# Swapping side chains on a minibinder for an antibiotic biosynthesis monooxygenase

The surface this binder covers is part helix, part strand and part loop. It mixes greasy leucine, phenylalanine and methionine side chains with a generous supply of acidic ones. It belongs to an antibiotic biosynthesis monooxygenase from *Phaeobacter italicus*, and a 76-residue minibinder lays two helices against it.

Target sequence: MWCKTNSEPQRESTVQEAIIVTIKPIRETREALISMLKGMIRKTQDFPGCLTARFLDSQDRKELVIFQVWDSSEALEAYLTWRAERGDFMQINDYIEEEQVFRTYSVLV

Starting binder: QEPSRKQLIILIIQILNRIVRKKKKKLKKKVEEELNEKEGPTPEDEFEAYEKYDEEVEKLEKEARELFREFKKLLQ

Co-folded model of the target and the binder:
Amino acid sequence: MWCKTNSEPQRESTVQEAIIVTIKPIRETREALISMLKGMIRKTQDFPGCLTARFLDSQDRKELVIFQVWDSSEALEAYLTWRAERGDFMQINDYIEEEQVFRTYSVLV
Amino acid sequence: QEPSRKQLIILIIQILNRIVRKKKKKLKKKVEEELNEKEGPTPEDEFEAYEKYDEEVEKLEKEARELFREFKKLLQ
């Protein structure tokens, strides 16, 4: 609970942010992709500023969803930068039918 | 109206991933065409072709990571 104006240091982003990453796995290697992503997401849960990280399967098993909530935009940015510098987003290219879809949101409640 | 730093980072990740995906598809298709031209390639032929492919992919992905780092410097 922060007061921005009079007695507290200003913070540029105090709103929690969510990111949803949607992935269409190639059927023949779906289990390998799931195993790989489970390992990555376990590390996400420990990354500074991560409030939750869940890995979801669609009911028809044709879509995987990564759902994460971060305590600030800056925390999410640092995480994405860390993954990108490692090449982790490219690592799954052989396991997916098309490009990953990224969507971000400000958390309202 | 102006994209946040986070949004710019996501955009460059998506652009670099798209470029890498397209180039990998071309490299893989080239390997398959080379093996098809041999009519009955040996296991050794297949191993050598895919070893070369793996080397080219590793170089491509390294270049993409380096380009991401350069982009990040420009965001500062």
């Amino acid at each position: 609970m922060w007061c921005k104006t009079n007695s507290e240091p200003q913070r540029e982003s105090t709103v929690q942010e969510a990111i949803i990453v949607t992935i269409k796995p190639i059927r023949e290697t779906r289990e390998a992709l799931i195993s790989m992503l489970k390992g990555m997401i376990r590390k996400t849960q420990d990354f500074p500023g991560c409030l939750t990280a869940r890995f979801l399967d669609s009911q028809d098993r044709k879509e995987l969803v990564i759902f994460q909530v971060w305590d600030s935009s800056e925390a999410l940015e640092a995480y994405l930068t860390w993954r990108a510098e490692r090449g982790d987003f490219m690592q799954i290219n052989d396991y997916i039918e098309e490009e990953q879809v990224f969507r971000t949101y400000s958390v309202l409640v | 109206q102006e994209p946040s730093r986070k949004q710019l980072i996501i955009l460059i990740i998506q652009i670099l991933n798209r470029i890498v995906r397209k180039k990998k598809k071309k490299l893989k298709k080239k390997v398959e065409e080379e093996l098809n031209e041999k009519e009955g390639p040996t296991p050794e032929d297949e191993f050598e072709a895919y070893e070369k492919y793996d080397e080219e992919v590793e170089k491509l992905e390294k270049e993409a990571r380096e380009l991401f780092r350069e982009f990040k410097k420009l965001l500062q």

Every structure and effect here comes from computer prediction, with no binding measured. Each design makes one swap in the incumbent, the best binder so far, and is compared with it.

## Phe68 to Leu

Q: I'm curious: does Phe68 to Leu leave the target bound more firmly than the incumbent does?

A: No, far less firmly, the prediction says. Phe68, on the binder's second helix, rests against the target's Thr81, Ala84 and Glu85. Leucine loses Thr81, and the binder's Arg69 loses its hydrogen bond to the Glu85 backbone. A smaller greasy side chain seems a poor stand-in for the flat ring.

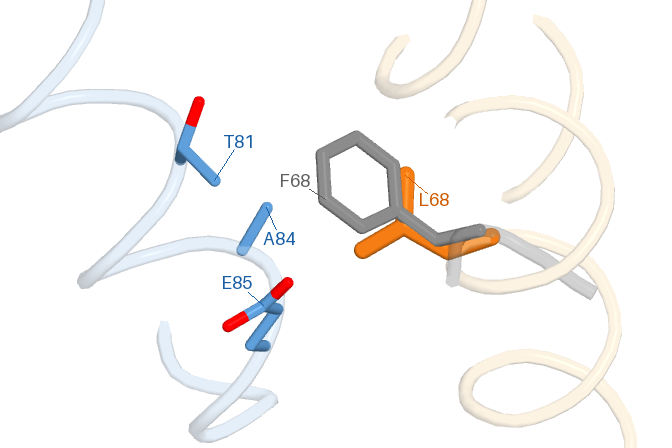
Phe68 to Leu near Thr81, Ala84 and Glu85, with the old side chain gray, the new one orange and target residues blue. The close-ups each come from a single predicted structure, whose polar contacts are dashed; only those that persist from model to model count as bonds in the text.

## Arg18 to Met

Q: Would Arg18 to Met be a step backward for this binder?

A: No, the predicted result is more like standing still. On the first helix, methionine still touches the target's Glu99 but cannot keep arginine's salt bridge to it. The binder's Arg21 takes up that pairing, perhaps compensating, while dropping its hydrogen bond to the target's Asn93 backbone.

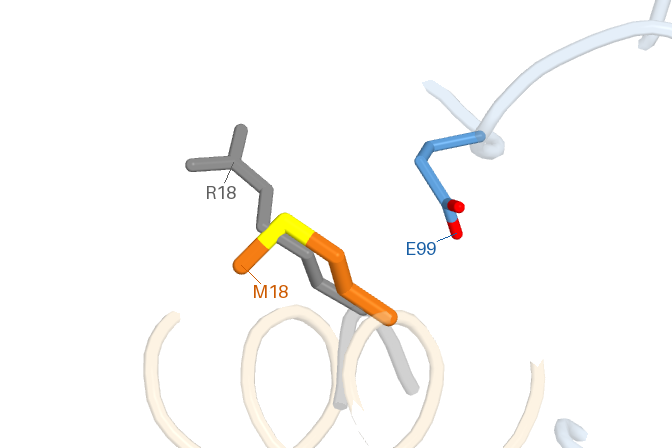
Arg18 to Met beside the target's Glu99.

## Arg65 to Trp

Q: Would Arg65 to Trp hurt how this binder sticks to the target?

A: Yes, it's predicted to hurt badly. Arg65, on the second helix, lies against the target's loop residue Gly87. Tryptophan instead leans on the target's Glu85 and hydrogen-bonds to its backbone, while the binder's Arg69 loses its own bond there. The rigid double ring may be too bulky for this spot.

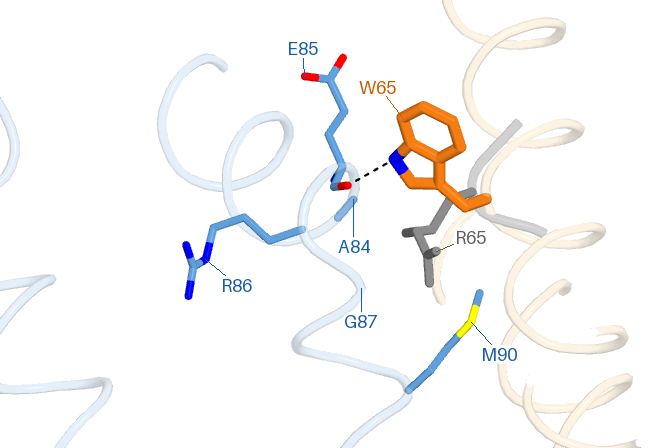
Arg65 to Trp near the target's Glu85, Arg86 and Gly87.

## Phe68 to Tyr

Q: Does Phe68 to Tyr give a firmer hold on the target than the incumbent has?

A: No, the modelled hold is weaker. Tyrosine adds only a hydroxyl, yet it keeps just the target's Ala84, giving up Thr81 and Glu85. The polar tip gains no hydrogen bond to the target and may push the ring out of position.

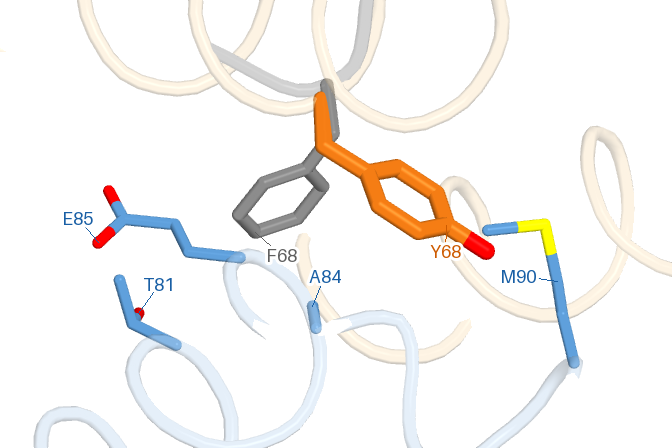
Phe68 to Tyr near the target's Thr81, Ala84 and Glu85.

## Ile10 to Arg

Q: Would Ile10 to Arg set this binder back?

A: Yes, predicted binding worsens sharply. Ile10, on the first helix, nestles against the target's Leu80 and Phe102. With arginine, the complex has no reliably predicted arrangement, so there are no new contacts to read. Forcing a long, charged side chain into a greasy patch is the likely problem.

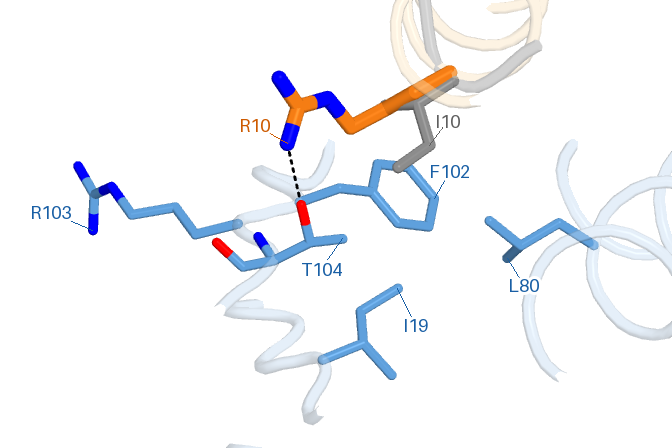
Ile10 to Arg near the target's Ile19, Leu80 and Phe102.

## Ile13 to Leu

Q: Would Ile13 to Leu hurt the binder's grip?

A: Yes, it's expected to hurt. Both side chains touch the target's Ala84 and Phe89 from the first helix. Nearby, the binder's Asn17 trades contact with Phe89 for a hydrogen bond to the target's Asn93. Isoleucine's branching may fit better, but the contacts don't clearly explain the loss.

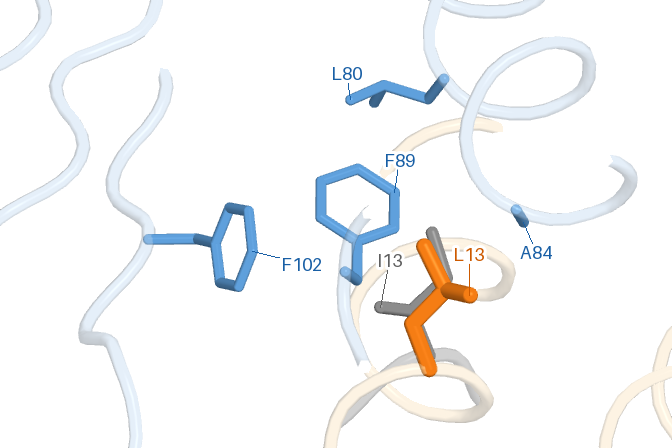
Ile13 to Leu near the target's Leu80, Ala84 and Phe89.

## Asn17 to Leu

Q: I'd welcome your insight: does Asn17 to Leu bind the target more firmly than the incumbent?

A: No, about as firmly, by prediction. Asn17, on the binder's first helix, touches the target's Phe89. Leucine keeps that and adds Met90, Gln100 and Phe102. These mostly greasy neighbors look well suited to it, so the contacts leave the lack of improvement unexplained.

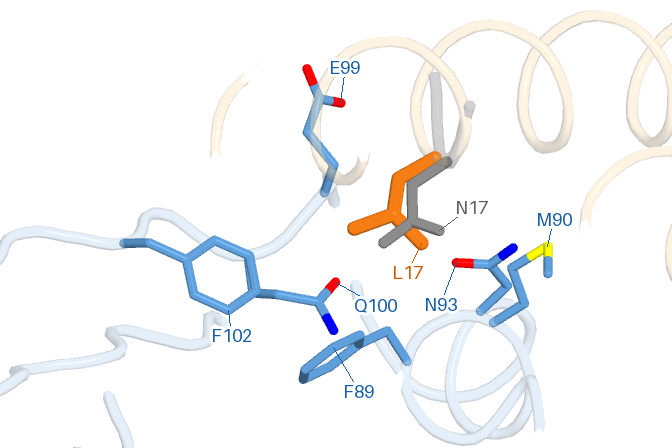
Asn17 to Leu among the target's Phe89, Met90, Gln100 and Phe102.

## Arg21 to Lys

Q: Would Arg21 to Lys be a step backward?

A: No, predicted binding holds roughly steady. From the first helix, Arg21 hydrogen-bonds to the backbone of the target's Asn93 and Glu97 and rests on Asn93 and Glu98. Lysine bonds to the Ile96 backbone instead, and the binder's Gln14 gains a bond to the target's Gln100 backbone. This stretch apparently accepts more than one arrangement.

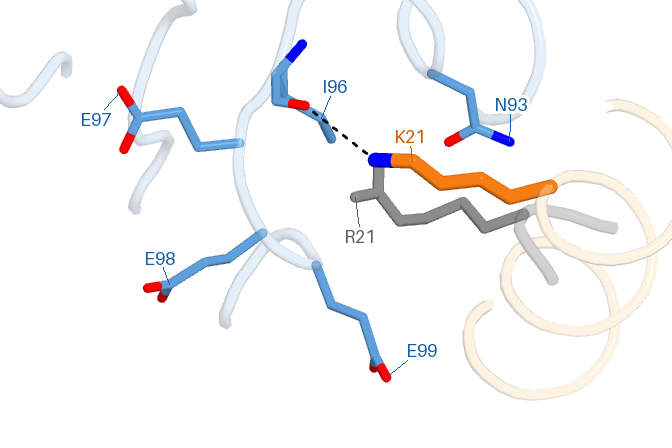
Arg21 to Lys near the target's Asn93, Ile96 and Glu97.

## Lys6 to Met

Q: Would Lys6 to Met hurt how this binder sticks?

A: No, it's predicted to help, actually. Lys6, early in the first helix, forms a salt bridge with the target's Glu17 and lies against Leu76 and Thr104. Methionine gives up Glu17 and keeps the others. An uncharged chain probably suits Leu76, and it avoids the cost of stripping water from a charge. This design becomes the incumbent.

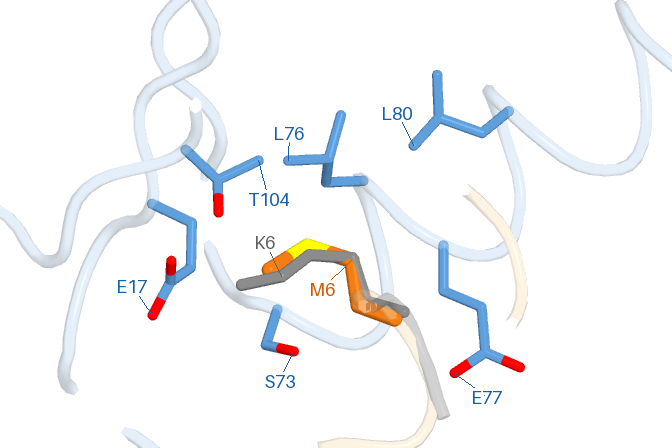
Lys6 to Met near the target's Glu17, Leu76 and Thr104.

## Arg21 to Gly

Q: With Met6 in place, does Arg21 to Gly leave the target more firmly bound?

A: No, less firmly, as modelled. In this incumbent, Arg21 bonds to the target's Asn93 backbone and touches Asn93 and Glu98. Glycine makes no lasting contact. Having no side chain, it leaves this surface uncovered and may also loosen the helix.

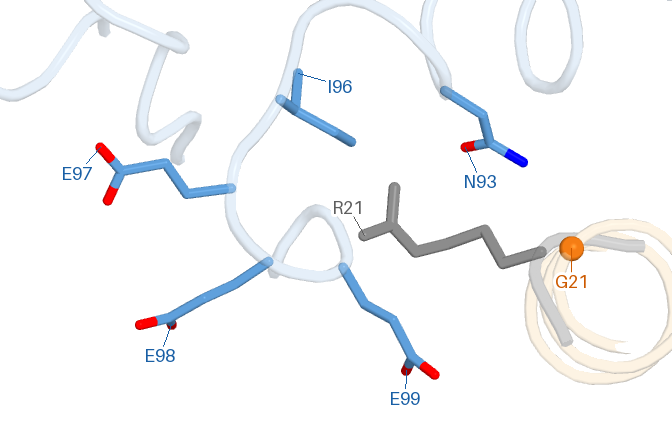
Arg21 to Gly near the target's Asn93 and Glu98.

## Arg18 to Tyr

Q: Would Arg18 to Tyr move this binder backward?

A: No, it's predicted to stay about level. Like methionine earlier, tyrosine touches the target's Glu99 without a salt bridge. Again the binder's Arg21 picks up that bridge and releases the target's Asn93 backbone. The charge at position 18 seems dispensable when a neighbor can cover for it.

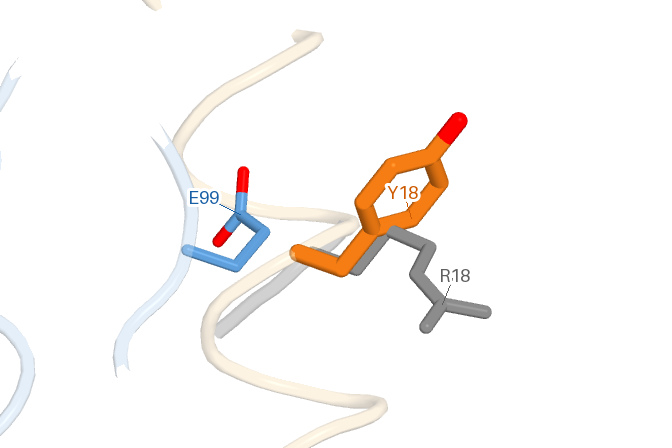
Arg18 to Tyr beside the target's Glu99.

## Arg65 to Ala

Q: Would Arg65 to Ala weaken the binder's hold?

A: Yes, a weaker hold is predicted. Arg65 now rests on the target's Arg86 and Gly87, whereas alanine only grazes Glu85. A lone methyl group may be too small to cover this edge of the interface.

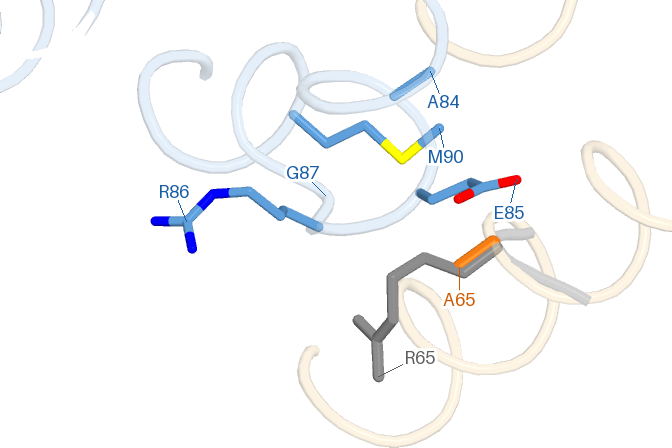
Arg65 to Ala near the target's Glu85, Arg86 and Gly87.

## Arg69 to Gln

Q: I wonder, does Arg69 to Gln hold the target more firmly than the incumbent?

A: No, the computed hold is much the same. Arg69, on the second helix, touches the target's Glu85 and hydrogen-bonds to its backbone. Glutamine also touches and hydrogen-bonds to Glu85, suggesting that a neutral polar side chain can do the job.

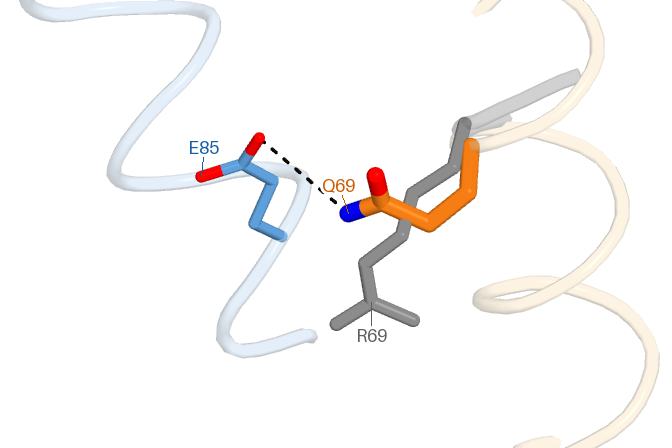
Arg69 to Gln beside the target's Glu85.

## Lys72 to Arg

Q: Would Lys72 to Arg be a setback?

A: No, the prediction amounts to standing still. Near the end of the second helix, either residue lies against the target's Thr81 and forms a salt bridge with Glu85. Both offer a long chain with a positive tip, which probably makes them interchangeable here.

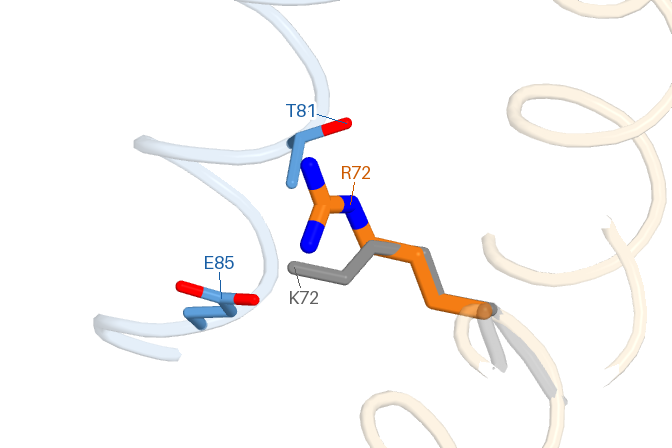
Lys72 to Arg near the target's Thr81 and Glu85.

## Ile10 to Leu

Q: Would Ile10 to Leu hurt how this binder clings to the target?

A: No, it should help, according to the prediction. Leucine keeps isoleucine's contacts with the target's Leu80 and Phe102. Around it, the binder's Met6 and Ile13 now reach Leu80 too, and Met6 adds the target's Glu77. Moving the side chain's branch point seems to let the helix settle more snugly. This design, carrying Met6 and Leu10, becomes the incumbent.

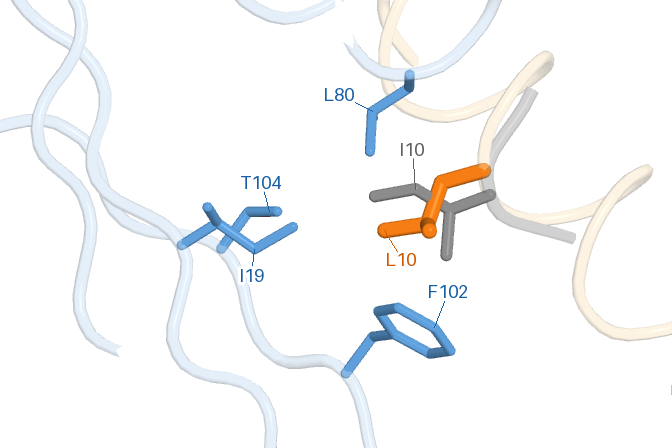
Ile10 to Leu near the target's Leu80 and Phe102.

## Arg21 to Phe

Q: Does Arg21 to Phe leave the target bound more firmly than the new incumbent does?

A: No, just about as firmly, as computed. Phenylalanine loses the hydrogen bond to the target's Asn93 backbone, but keeps contact with Asn93, Glu98 and Glu99 and adds Ile96. The binder's Tyr53 also gains a hydrogen bond to the target's Asp94. Taken with lysine and glycine, this suggests that a sizable side chain matters more than charge.

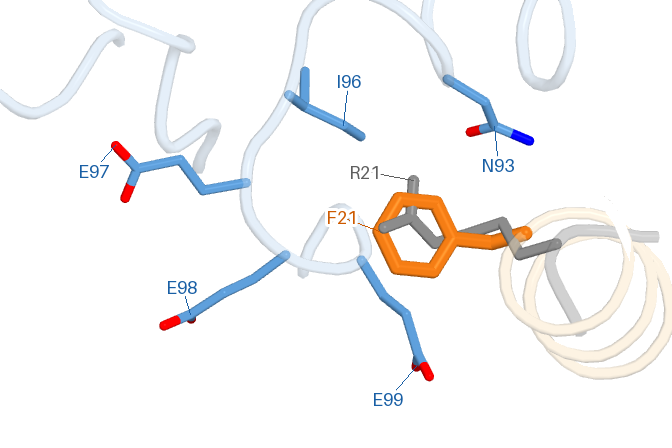
Arg21 to Phe near the target's Asn93, Ile96, Glu98 and Glu99.

## Phe68 to Asn

Q: Would Phe68 to Asn be a step backward for the binder?

A: Yes, modelled binding gets much worse. Asparagine touches the target's Ala84 and hydrogen-bonds to its backbone, but loses Thr81 and Glu85. The binder's Arg69 also loses its bond to the Glu85 backbone, and its Lys72 slips off Thr81. Every replacement for Phe68 forfeits Thr81, hinting that the plain ring's fit is what counts.

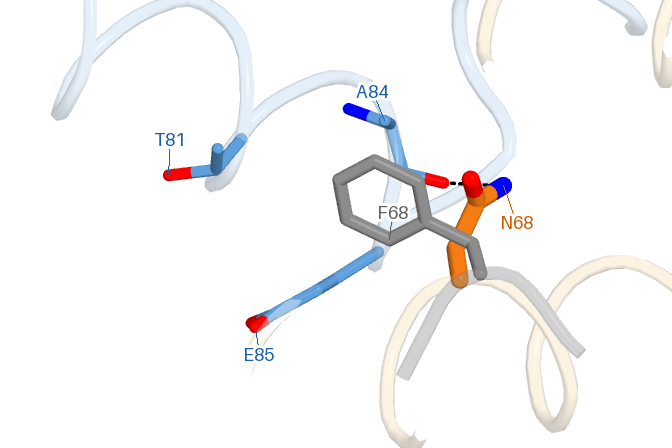
Phe68 to Asn near the target's Thr81, Ala84 and Glu85.

## Arg65 to Val

Q: Would Arg65 to Val hurt how this binder sticks?

A: No, likely no real effect on predicted binding. Valine touches the target's Glu85 in place of Gly87. The binder's Arg69 loses its backbone hydrogen bond to Glu85, as it does with tryptophan, so that loss alone cannot explain tryptophan's result. Valine may be enough to cover the spot without crowding it, though the contacts don't settle this.

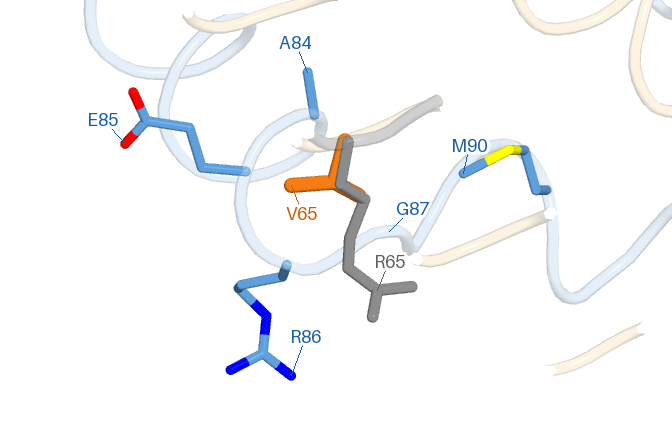
Arg65 to Val near the target's Glu85 and Gly87.

## What this target wants from a binder

The best design overall carries Lys6 to Met and Ile10 to Leu. It is predicted to bind better than the starting binder, with a confidently modelled interface.

Final binder: QEPSRMQLILLIIQILNRIVRKKKKKLKKKVEEELNEKEGPTPEDEFEAYEKYDEEVEKLEKEARELFREFKKLLQ

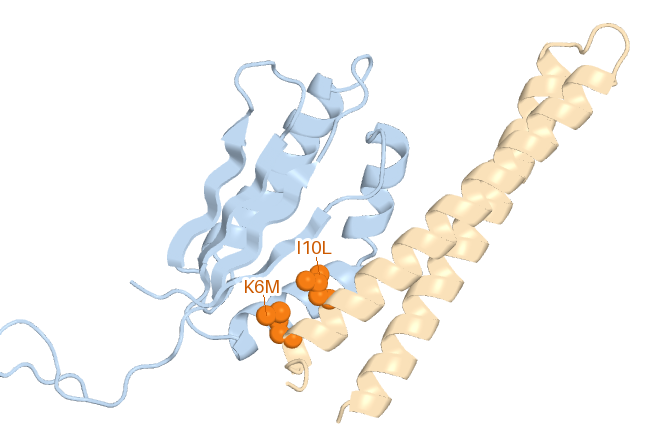
The final complex, with the target pale blue, the binder pale orange and the changed side chains as orange spheres.

The predictions favor a greasy face on the binder's first helix: methionine at 6, leucine at 10 and isoleucine at 13. Together these cover the target's Leu76, Leu80, Ala84, Phe89 and Phe102. On the second helix they favor phenylalanine at 68, lying across the target's Thr81, Ala84 and Glu85.

The more polar contacts allow greater freedom. Binder position 17 accepts asparagine or leucine, 18 takes arginine, methionine or tyrosine, and 21 takes arginine, lysine or phenylalanine. Arginine or valine serves at 65, arginine or glutamine at 69, and lysine or arginine at 72.

The predictions argue most strongly against arginine at 10, tryptophan at 65, and leucine or asparagine at 68. They also disfavor leucine at 13, glycine at 21, alanine at 65 and tyrosine at 68. Acidic as this surface is, the modelled gains come from well-fitted nonpolar side chains, even at the price of a salt bridge.